The target is a protein from Pteriomorphia, a group of bivalves, that contains a transcriptional coactivator p15 (PC4) C-terminal domain; the sequence here may be just one domain of it. The binding site combines the face of several strands with a long neighboring loop. The binder is a 113-residue nanobody (VHH).

Target sequence: MENARCNIELNNNRFVQAKEWKDQIRIDVREWELKDGKLIPTRKGISLSLNRWKLLTNSFDKLDQALAEQKDHSSHLGENVYSSVQARANCVNIRQYWLPPNETEVVPTRKGITLRPGEYAKLKDVV

Starting nanobody: DVQLQASGGGSVQAGGSLRLSCVASQNIFDGGLMGWYRQVPGSQRERVALIFESIIRYAGSVEGRFTISRDNAKNSIYLQMNNLKPEDSAVYYCRAYLFSDYWGQGTQVTVSS

Predicted complex (target, then binder):
């Protein structure tokens, strides 16, 4: 059974879409590019299960506080996915990490998106 | 193919500063993960700093003293090392990961007390 589609623009060809895939709701936050007159998705994005989306929305208050206080912050969303604030860059990051062999700390992957404060504000309005 | 050239090592007294440079032969900043590692003889190589887009992380032992930065126009990353201690003595390697894993040849840092 498919759920209603949701397609919200966050500015700069970035979109939040609610999609059904294999009978589950996925929330896709992704950068798109205009190619030959058509918007095509890029690799700069992340697809969240509904559970991870709920954890992201639960982290909004802490992300807001971190932005306002200009302090770094990171919230774990499960399965090596994090929401974070890089205060120096004044941005919110939603990203998958991985643990390289022979290392003890996870590092970021290309599966993610970095949102400017205005884009992050629009993401919050989707809730 | 990406090649990395590290430089800027040398000898310095405790409390001093050094700046390491790493130049890549190709653009590594579009989606690349970059960092600095160090190794003393007989020990495993440890991560000192990493940079990926807006994300910067440091090892706890160097936080507040070392700063990683990048210059996209010069295909370079840097490690500014301040308030150096004898335990910072090591061979420092730059690393870039973009589809493949690339390492620089290393540059020796020696801090005397």
């Amino acid at each position: 059974m498919e759920n209603a589609r949701c397609n919200i623009e966050l500015n700069n060809n970035r979109f939040v879409q609610a999609k059904e895939w294999k009978d589950q709701i996925r929330i896709d936050v992704r950068e798109w590019e205009l190619k030959d007159g058509k918007l095509i998705p890029t690799r700069k994005g992340i697809s969240l299960s509904l559970n991870r989306w709920k954890l992201l929305t639960n982290s909004f208050d802490k992300l807001d506080q971190a932005l306002a206080e200009q302090k770094d912050h990171s919230s774990h969303l499960g399965e090596n996915v994090y929401s974070s604030v890089q205060a120096r860059a004044n941005c919110v990051n939603i990203r998958q990490y991985w643990l390289p062999p022979n290392e003890t700390e996870v590092v970021p992957t290309r599966k993610g998106i970095t949102l400017r404060p205005g884009e992050y504000a629009k993401l919050k309005d989707v809730v | 193919d990406v090649q990395l050239q590290a430089s800027g090592g040398g000898s310095v007294q405790a409390g001093g500063s050094l700046r390491l440079s790493c130049v890549a032969s190709q653009n590594i900043f579009d989606g690349g993960l970059m960092g600095w590692y160090r190794q003393v003889p007989g020990s495993q190589r440890e991560r000192v700093a990493l940079i990926f887009e807006s994300i910067i992380r440091y090892a706890g032992s160097v936080e507040g003293r070392f700063t990683i930065s990048r210059d996209n126009a010069k295909n370079s990353i840097y490690l500014q090392m301040n308030n150096l201690k004898p335990e910072d003595s090591a061979v420092y390697y730059c690393r870039a990961y973009l589809f493949s894993d690339y390492w620089g040849q290393g540059t020796q840092v020696t801090v005397s007390s």

Numbering runs sequentially along each chain, not by an antibody scheme. All structures and outcomes here are computed, coming from predicted complexes scored at the interface, and none is measured.

At the start, the nanobody's CDR2 lies against target strand residues Gln86, Asn93 and Arg95 and the loop from Val106 to Arg110. Binder Arg47 and Arg95 pair with target Glu103. Each trial is compared with the working design, the best one so far.

## Trial 1: positions 30 and 52

Together, p.Asp30Asn and p.Phe52Arg make the nanobody far less likely to bind, by the model. Asp30 in CDR1 has no steady contact, whereas Phe52 in CDR2 packs against target Arg95, Pro108, Thr109 and Arg110. The variant cannot be placed confidently. A positive charge between two target arginines is a plausible cause, though the substitutions are not separated.

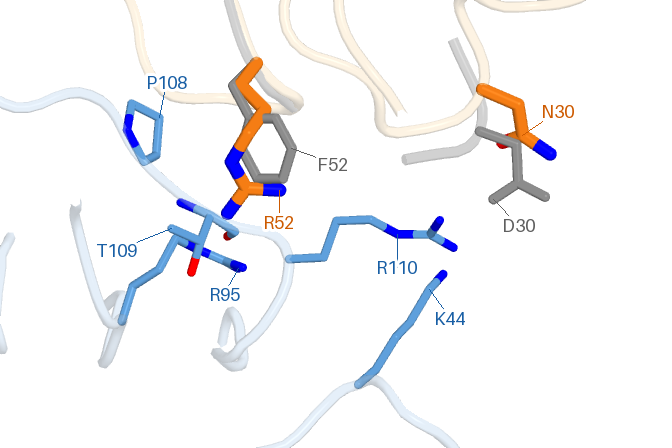
p.Phe52Arg and p.Asp30Asn, overlaid on the earlier pose near target Lys44, Arg95, Pro108 and Arg110, with old side chains gray, new ones orange and target residues blue. Only one of the repeated predictions is pictured each time, with dashes for its possible hydrogen bonds; the discussion ignores those that don't recur across predictions.

## Trial 2: position 53

p.Glu53Thr is computed to be strongly unfavorable. Glu53 in CDR2 forms a salt bridge with target Arg95, which a short, neutral threonine cannot reproduce. No reliable pose emerges, suggesting that this charge pair helps anchor the loop.

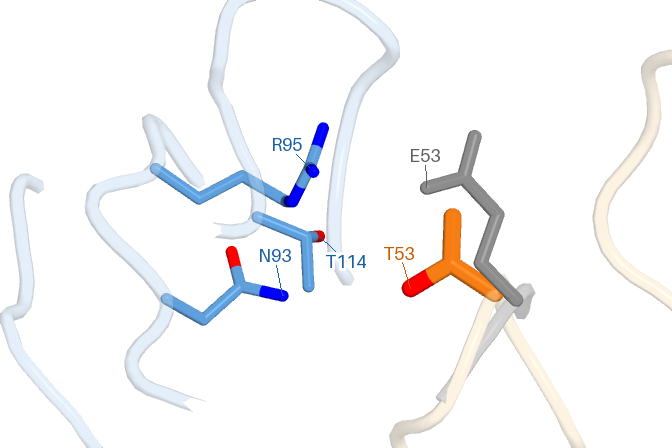
p.Glu53Thr overlaid on the earlier pose, with target Asn93, Arg95 and Thr114.

## Trial 3: positions 55 and 57

The CDR2 pair p.Ile55Ser and p.Arg57Lys is far inferior by the score. Ile55 packs on target Gln86 and Pro108, and Arg57 hydrogen-bonds to the backbone of target Val106. Serine offers less nonpolar surface, and lysine keeps the charge but lacks arginine's branched set of donors. Either could account for the uncertain pose.

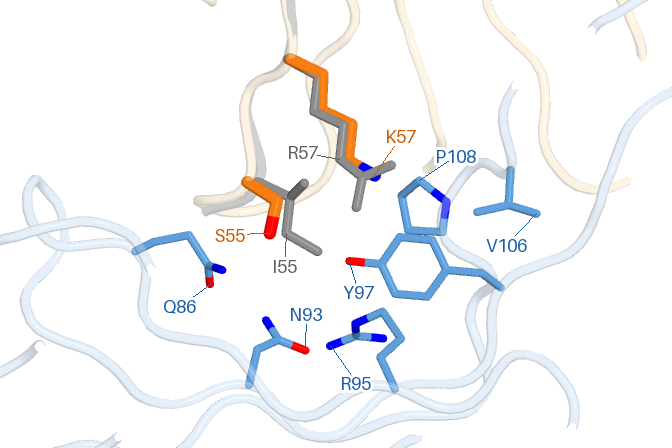
p.Ile55Ser and p.Arg57Lys overlaid on the earlier pose, with target Gln86, Val106 and Pro108.

## Trial 4: position 98

With p.Leu98Lys, the model finds binding much less likely. Leu98 in CDR3 only grazes target Arg110, so lost contact hardly explains why the complex becomes uncertain. Repulsion between the new lysine and that arginine may contribute.

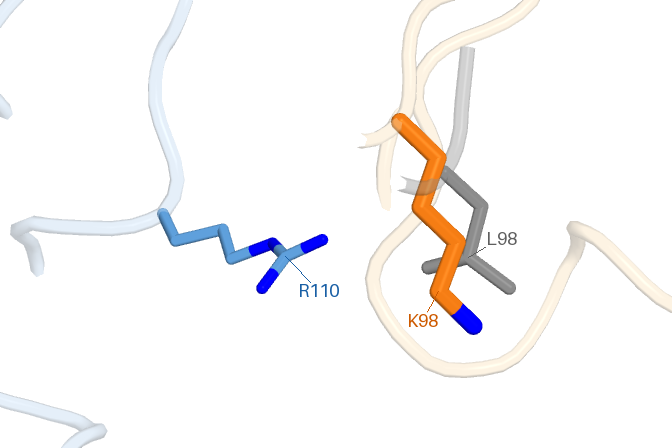
p.Leu98Lys beside target Arg110.

## Trial 5: positions 31 and 33

Combining p.Gly31Gln and p.Leu33Lys in CDR1 is computed to be very unfavorable. Gly31 brushes target Arg110, and Leu33 rests on target Val107 and Pro108. The variant has no dependable pose. Lysine would bring a charge to a nonpolar patch, while replacing glycine could strain the loop; this trial cannot distinguish the two.

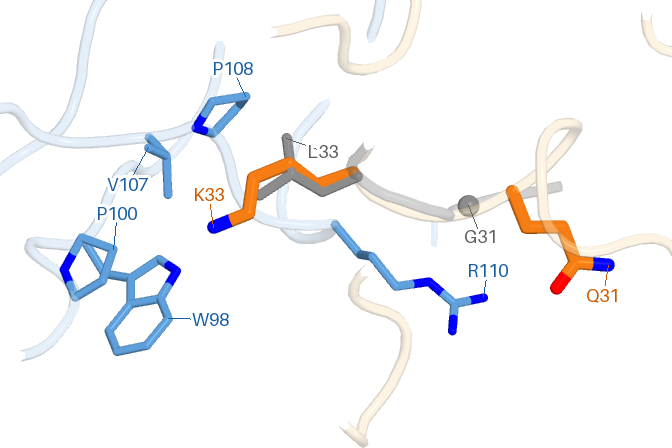
p.Gly31Gln and p.Leu33Lys overlaid on the earlier pose, with target Val107, Pro108 and Arg110.

## Trial 6: position 55

On its own, p.Ile55Ser is greatly inferior by the score. The model cannot settle the complex once a small polar side chain replaces the one packed against target Gln86 and Pro108. This substitution is therefore enough to produce a drop like that in trial 3, leaving the effect of Lys57 unknown.

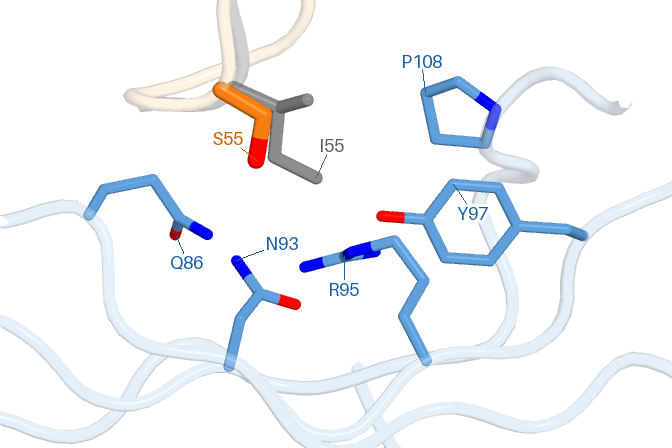
p.Ile55Ser overlaid on the earlier pose, with target Gln86 and Pro108.

## Trial 7: position 56

p.Ile56Gln leaves the nanobody less likely to bind, by the model. Ile56 has no steady contact with the target, yet the variant's placement is uncertain. The contacts do not explain this, although the isoleucine might support the shape of CDR2.

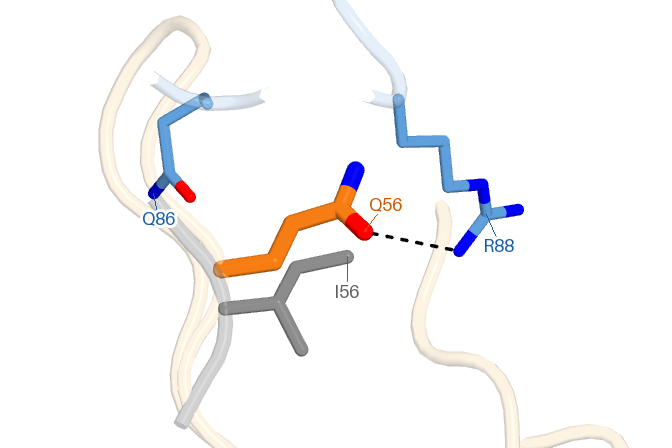
p.Ile56Gln with target Gln86 and Arg88.

## Trial 8: position 50

The substitution p.Leu50Val is computed to be unfavorable. Leu50 in CDR2 packs on target Val107, and with valine the pose is no longer trustworthy. Both side chains are nonpolar, so the likely problem is valine's shorter reach or its branching next to the backbone.

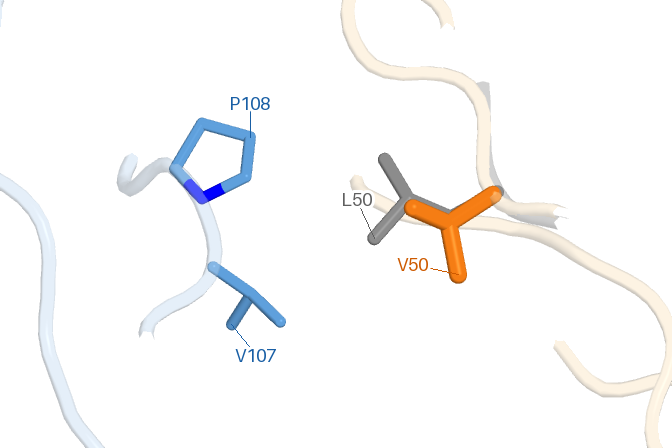
p.Leu50Val overlaid on the earlier pose, with target Val107 and Pro108.

## Trial 9: position 30

p.Asp30Glu scores about level with the working design. Neither acid makes a steady target contact from this CDR1 position, and the extra length appears to add nothing. Asp30 stays.

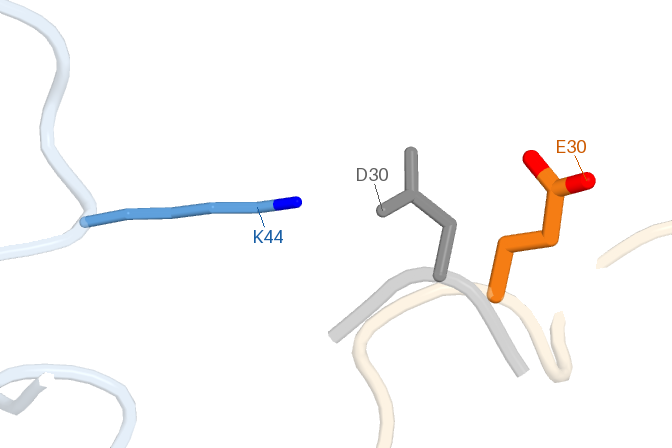
p.Asp30Glu with target Lys44.

## Trial 10: positions 30 and 55

A variant carrying p.Asp30Ile and p.Ile55Thr is inferior by the score. Asp30 has no regular partner to lose, while threonine keeps isoleucine's branching but offers target Gln86 and Pro108 a smaller, more polar surface. The unresolved pose fits the serine result at position 55, though Ile30 may share responsibility.

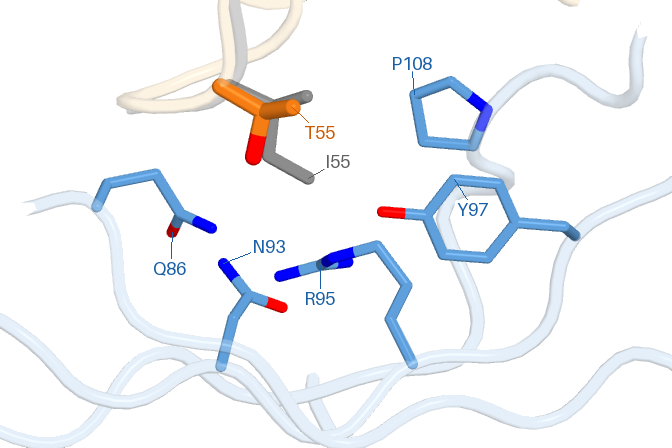
p.Ile55Thr overlaid on the earlier pose, with target Gln86 and Pro108.

## Trial 11: position 52

By the model, p.Phe52His is far less likely to bind. Histidine retains a flat ring, but a smaller and more polar one than the phenyl packed against target Arg95 and Pro108 to Arg110. No convincing pose results, so an aromatic ring alone seems insufficient.

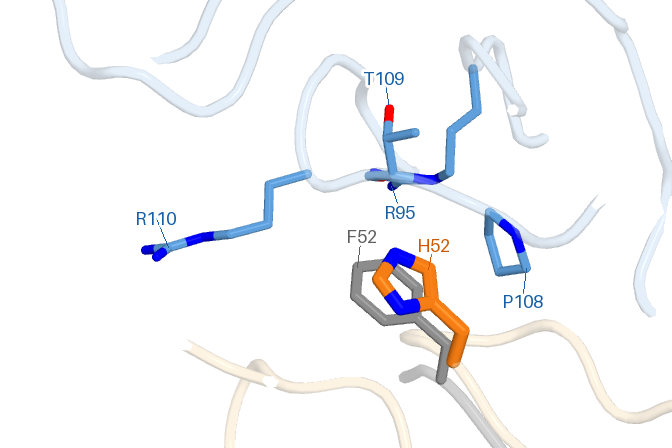
p.Phe52His overlaid on the earlier pose, with target Arg95, Pro108, Thr109 and Arg110.

## Trial 12: position 57

p.Arg57Val is computed to be highly unfavorable. Valine's side chain cannot make the hydrogen bond that Arg57 offers the backbone of target Val106, and the model loses confidence in the complex. Length and polarity probably both matter at this end of CDR2.

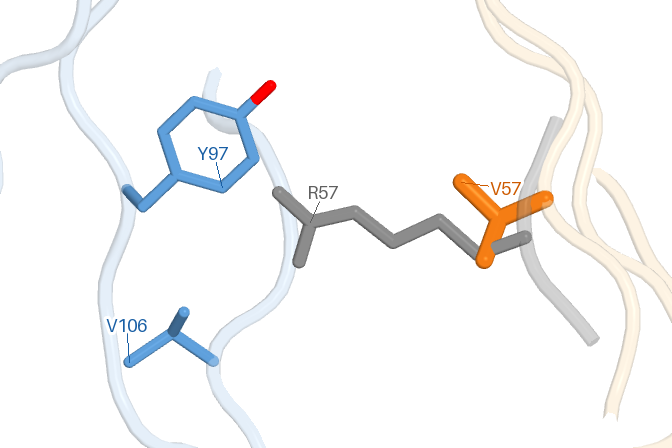
p.Arg57Val with target Tyr97 and Val106.

## Trial 13: position 99

p.Phe99Tyr is superior by the score. Phe99 in CDR3 makes only glancing contact with target Arg43 and Arg110, whereas Tyr99 packs on Arg110. The hydroxyl may suit these polar surroundings better than a bare ring. Binder Asp30 also gains a salt bridge with target Lys44. Tyr99 joins the working design.

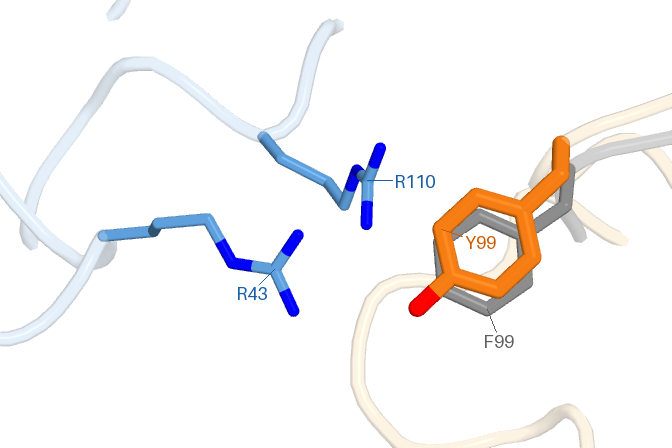
p.Phe99Tyr with target Arg43 and Arg110.

## Trial 14: position 52

Introducing p.Phe52Asn makes binding far less likely, by the model. A small amide replaces the ring that lies against target Arg95, Pro108, Thr109 and Arg110, and the pose becomes unreliable. As with histidine, the loss of a broad nonpolar face is a reasonable explanation.

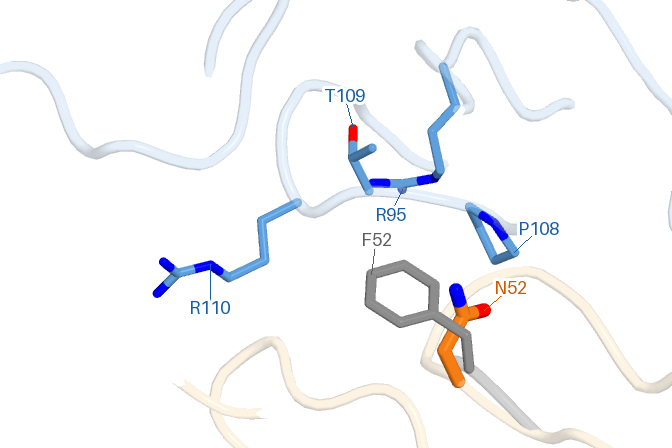
p.Phe52Asn overlaid on the earlier pose, with target Arg95, Pro108, Thr109 and Arg110.

## Trial 15: positions 98 and 99

p.Leu98Phe with the reversion p.Tyr99Phe is far inferior by the score. In the working design, Leu98 and Tyr99 both pack on target Arg110; the two phenylalanines only skim it. Binder Glu53 also loses a hydrogen bond to target Thr114, and Ser54 its packing on target Gln86, hinting at a wider shift. Undoing trial 13 probably explains part of the drop, and the bulkier Phe98 may add to it.

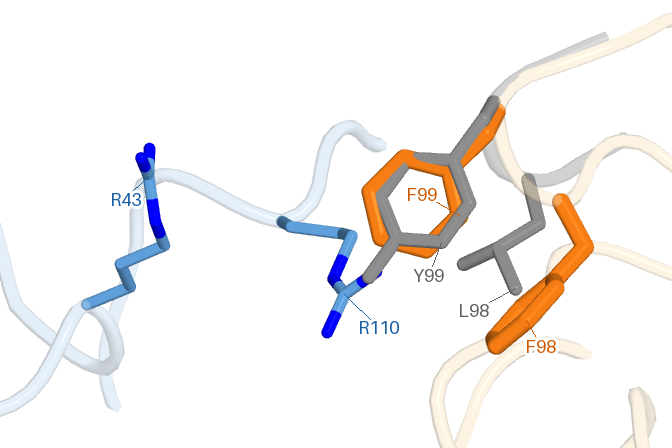
p.Leu98Phe and p.Tyr99Phe with target Arg43 and Arg110.

## Trial 16: positions 54 and 97

The combination of p.Ser54Val and p.Tyr97Trp is computed to be strongly favorable. In CDR2, Val54 gives up serine's hydrogen bonds to target Gln86 and Asn93 but packs on Gln86 and Ala89. In CDR3, Trp97 keeps tyrosine's contact with target Trp98 and also reaches Pro100. Binder Tyr37 gains packing on target Glu103, while the Glu53 bond to target Thr114 and the Tyr99 packing on target Arg110 disappear.

Added nonpolar contact seems to outweigh these losses, though neither substitution can be credited alone. Both are carried forward.

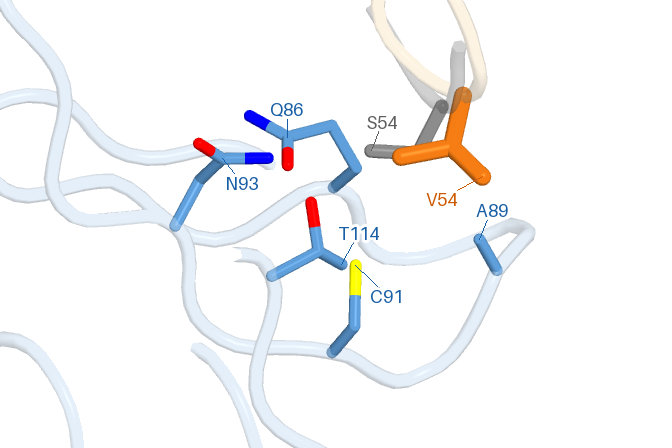
p.Ser54Val with target Gln86, Ala89, Cys91 and Asn93.

## Trial 17: positions 52 and 54

With p.Phe52Asp and p.Val54Asn, the nanobody is much less likely to bind, by the model. Polar groups replace both the ring against target Arg95 and Pro108 to Arg110 and the valine against target Gln86 and Ala89. The model finds no secure placement. Aspartate might be expected to suit the nearby arginines, but in this pair its charge evidently does not make up for the lost packing.

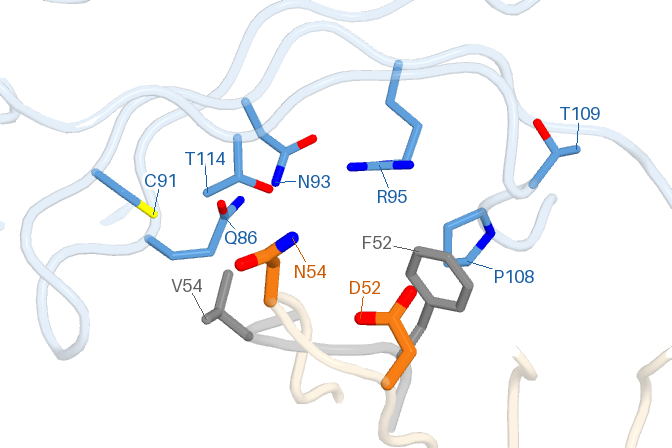
p.Phe52Asp and p.Val54Asn overlaid on the earlier pose, with target Gln86, Asn93, Arg95 and Pro108.

## Trial 18: position 33

p.Leu33Ala is superior by the score. Leu33 in CDR1 packs on target Val107 and Pro108, which alanine touches only lightly, but other residues gain. Binder Leu50 now packs on Pro108, and framework Arg47 packs on target Glu105 and hydrogen-bonds to the backbone of Val106. The smaller side chain may let the target loop settle closer. Ala33 is kept.

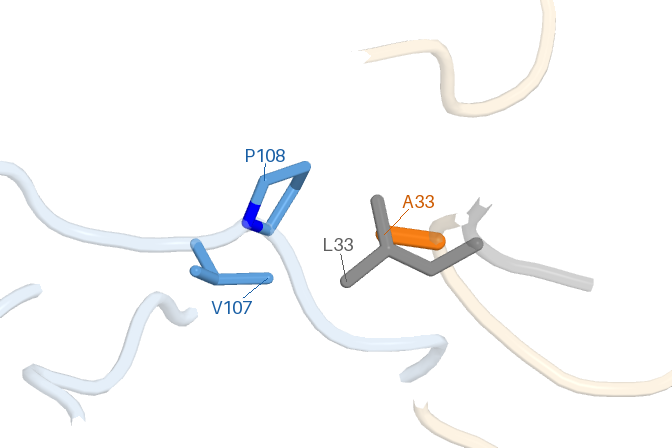
p.Leu33Ala with target Val107 and Pro108.

## The final design

The best design overall carries p.Leu33Ala, p.Ser54Val, p.Tyr97Trp and p.Phe99Tyr. It is far superior to the start by the score, and its interface is predicted with confidence.

Final nanobody: DVQLQASGGGSVQAGGSLRLSCVASQNIFDGGAMGWYRQVPGSQRERVALIFEVIIRYAGSVEGRFTISRDNAKNSIYLQMNNLKPEDSAVYYCRAWLYSDYWGQGTQVTVSS

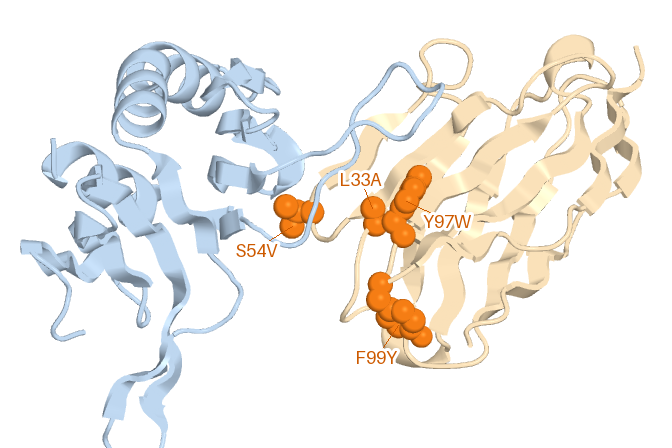
The whole final complex, with the target pale blue, the binder pale orange and the side chains that differ from the start as orange spheres.

## What the target wants from a binder

The predictions favor a largely nonpolar CDR2 surface with a well-placed acid. Binder Phe52 covers target Arg95 and Pro108 to Arg110, Leu50 meets Val107 and Pro108, and Ile55 spans Gln86 and Pro108. Glu53 supplies the salt bridge to target Arg95. Val54 against target Gln86 and Ala89 is favored together with Trp97, which in the final model packs on target Trp98 and Val107.

Polar contacts surround this core. Binder Arg47 and Arg95 form salt bridges with target Glu103, and Tyr37 hydrogen-bonds to it, though no trial varies these three. The backbones of binder Asp30 and Gly31 bond to target Arg43 and Arg110, respectively. The predictions also prefer a small alanine over leucine at 33, and tyrosine over phenylalanine at 99, although Tyr99's packing does not persist.

They argue against polar or charged replacements for Phe52, smaller polar residues at 55, shortening Leu50, trading Glu53 for a short neutral residue, and lysine at 98 beside target Arg110. Ile56 and Arg57 are best left alone even though neither is among the final contacts, since the single substitution tried at each lowers the predicted chance of binding.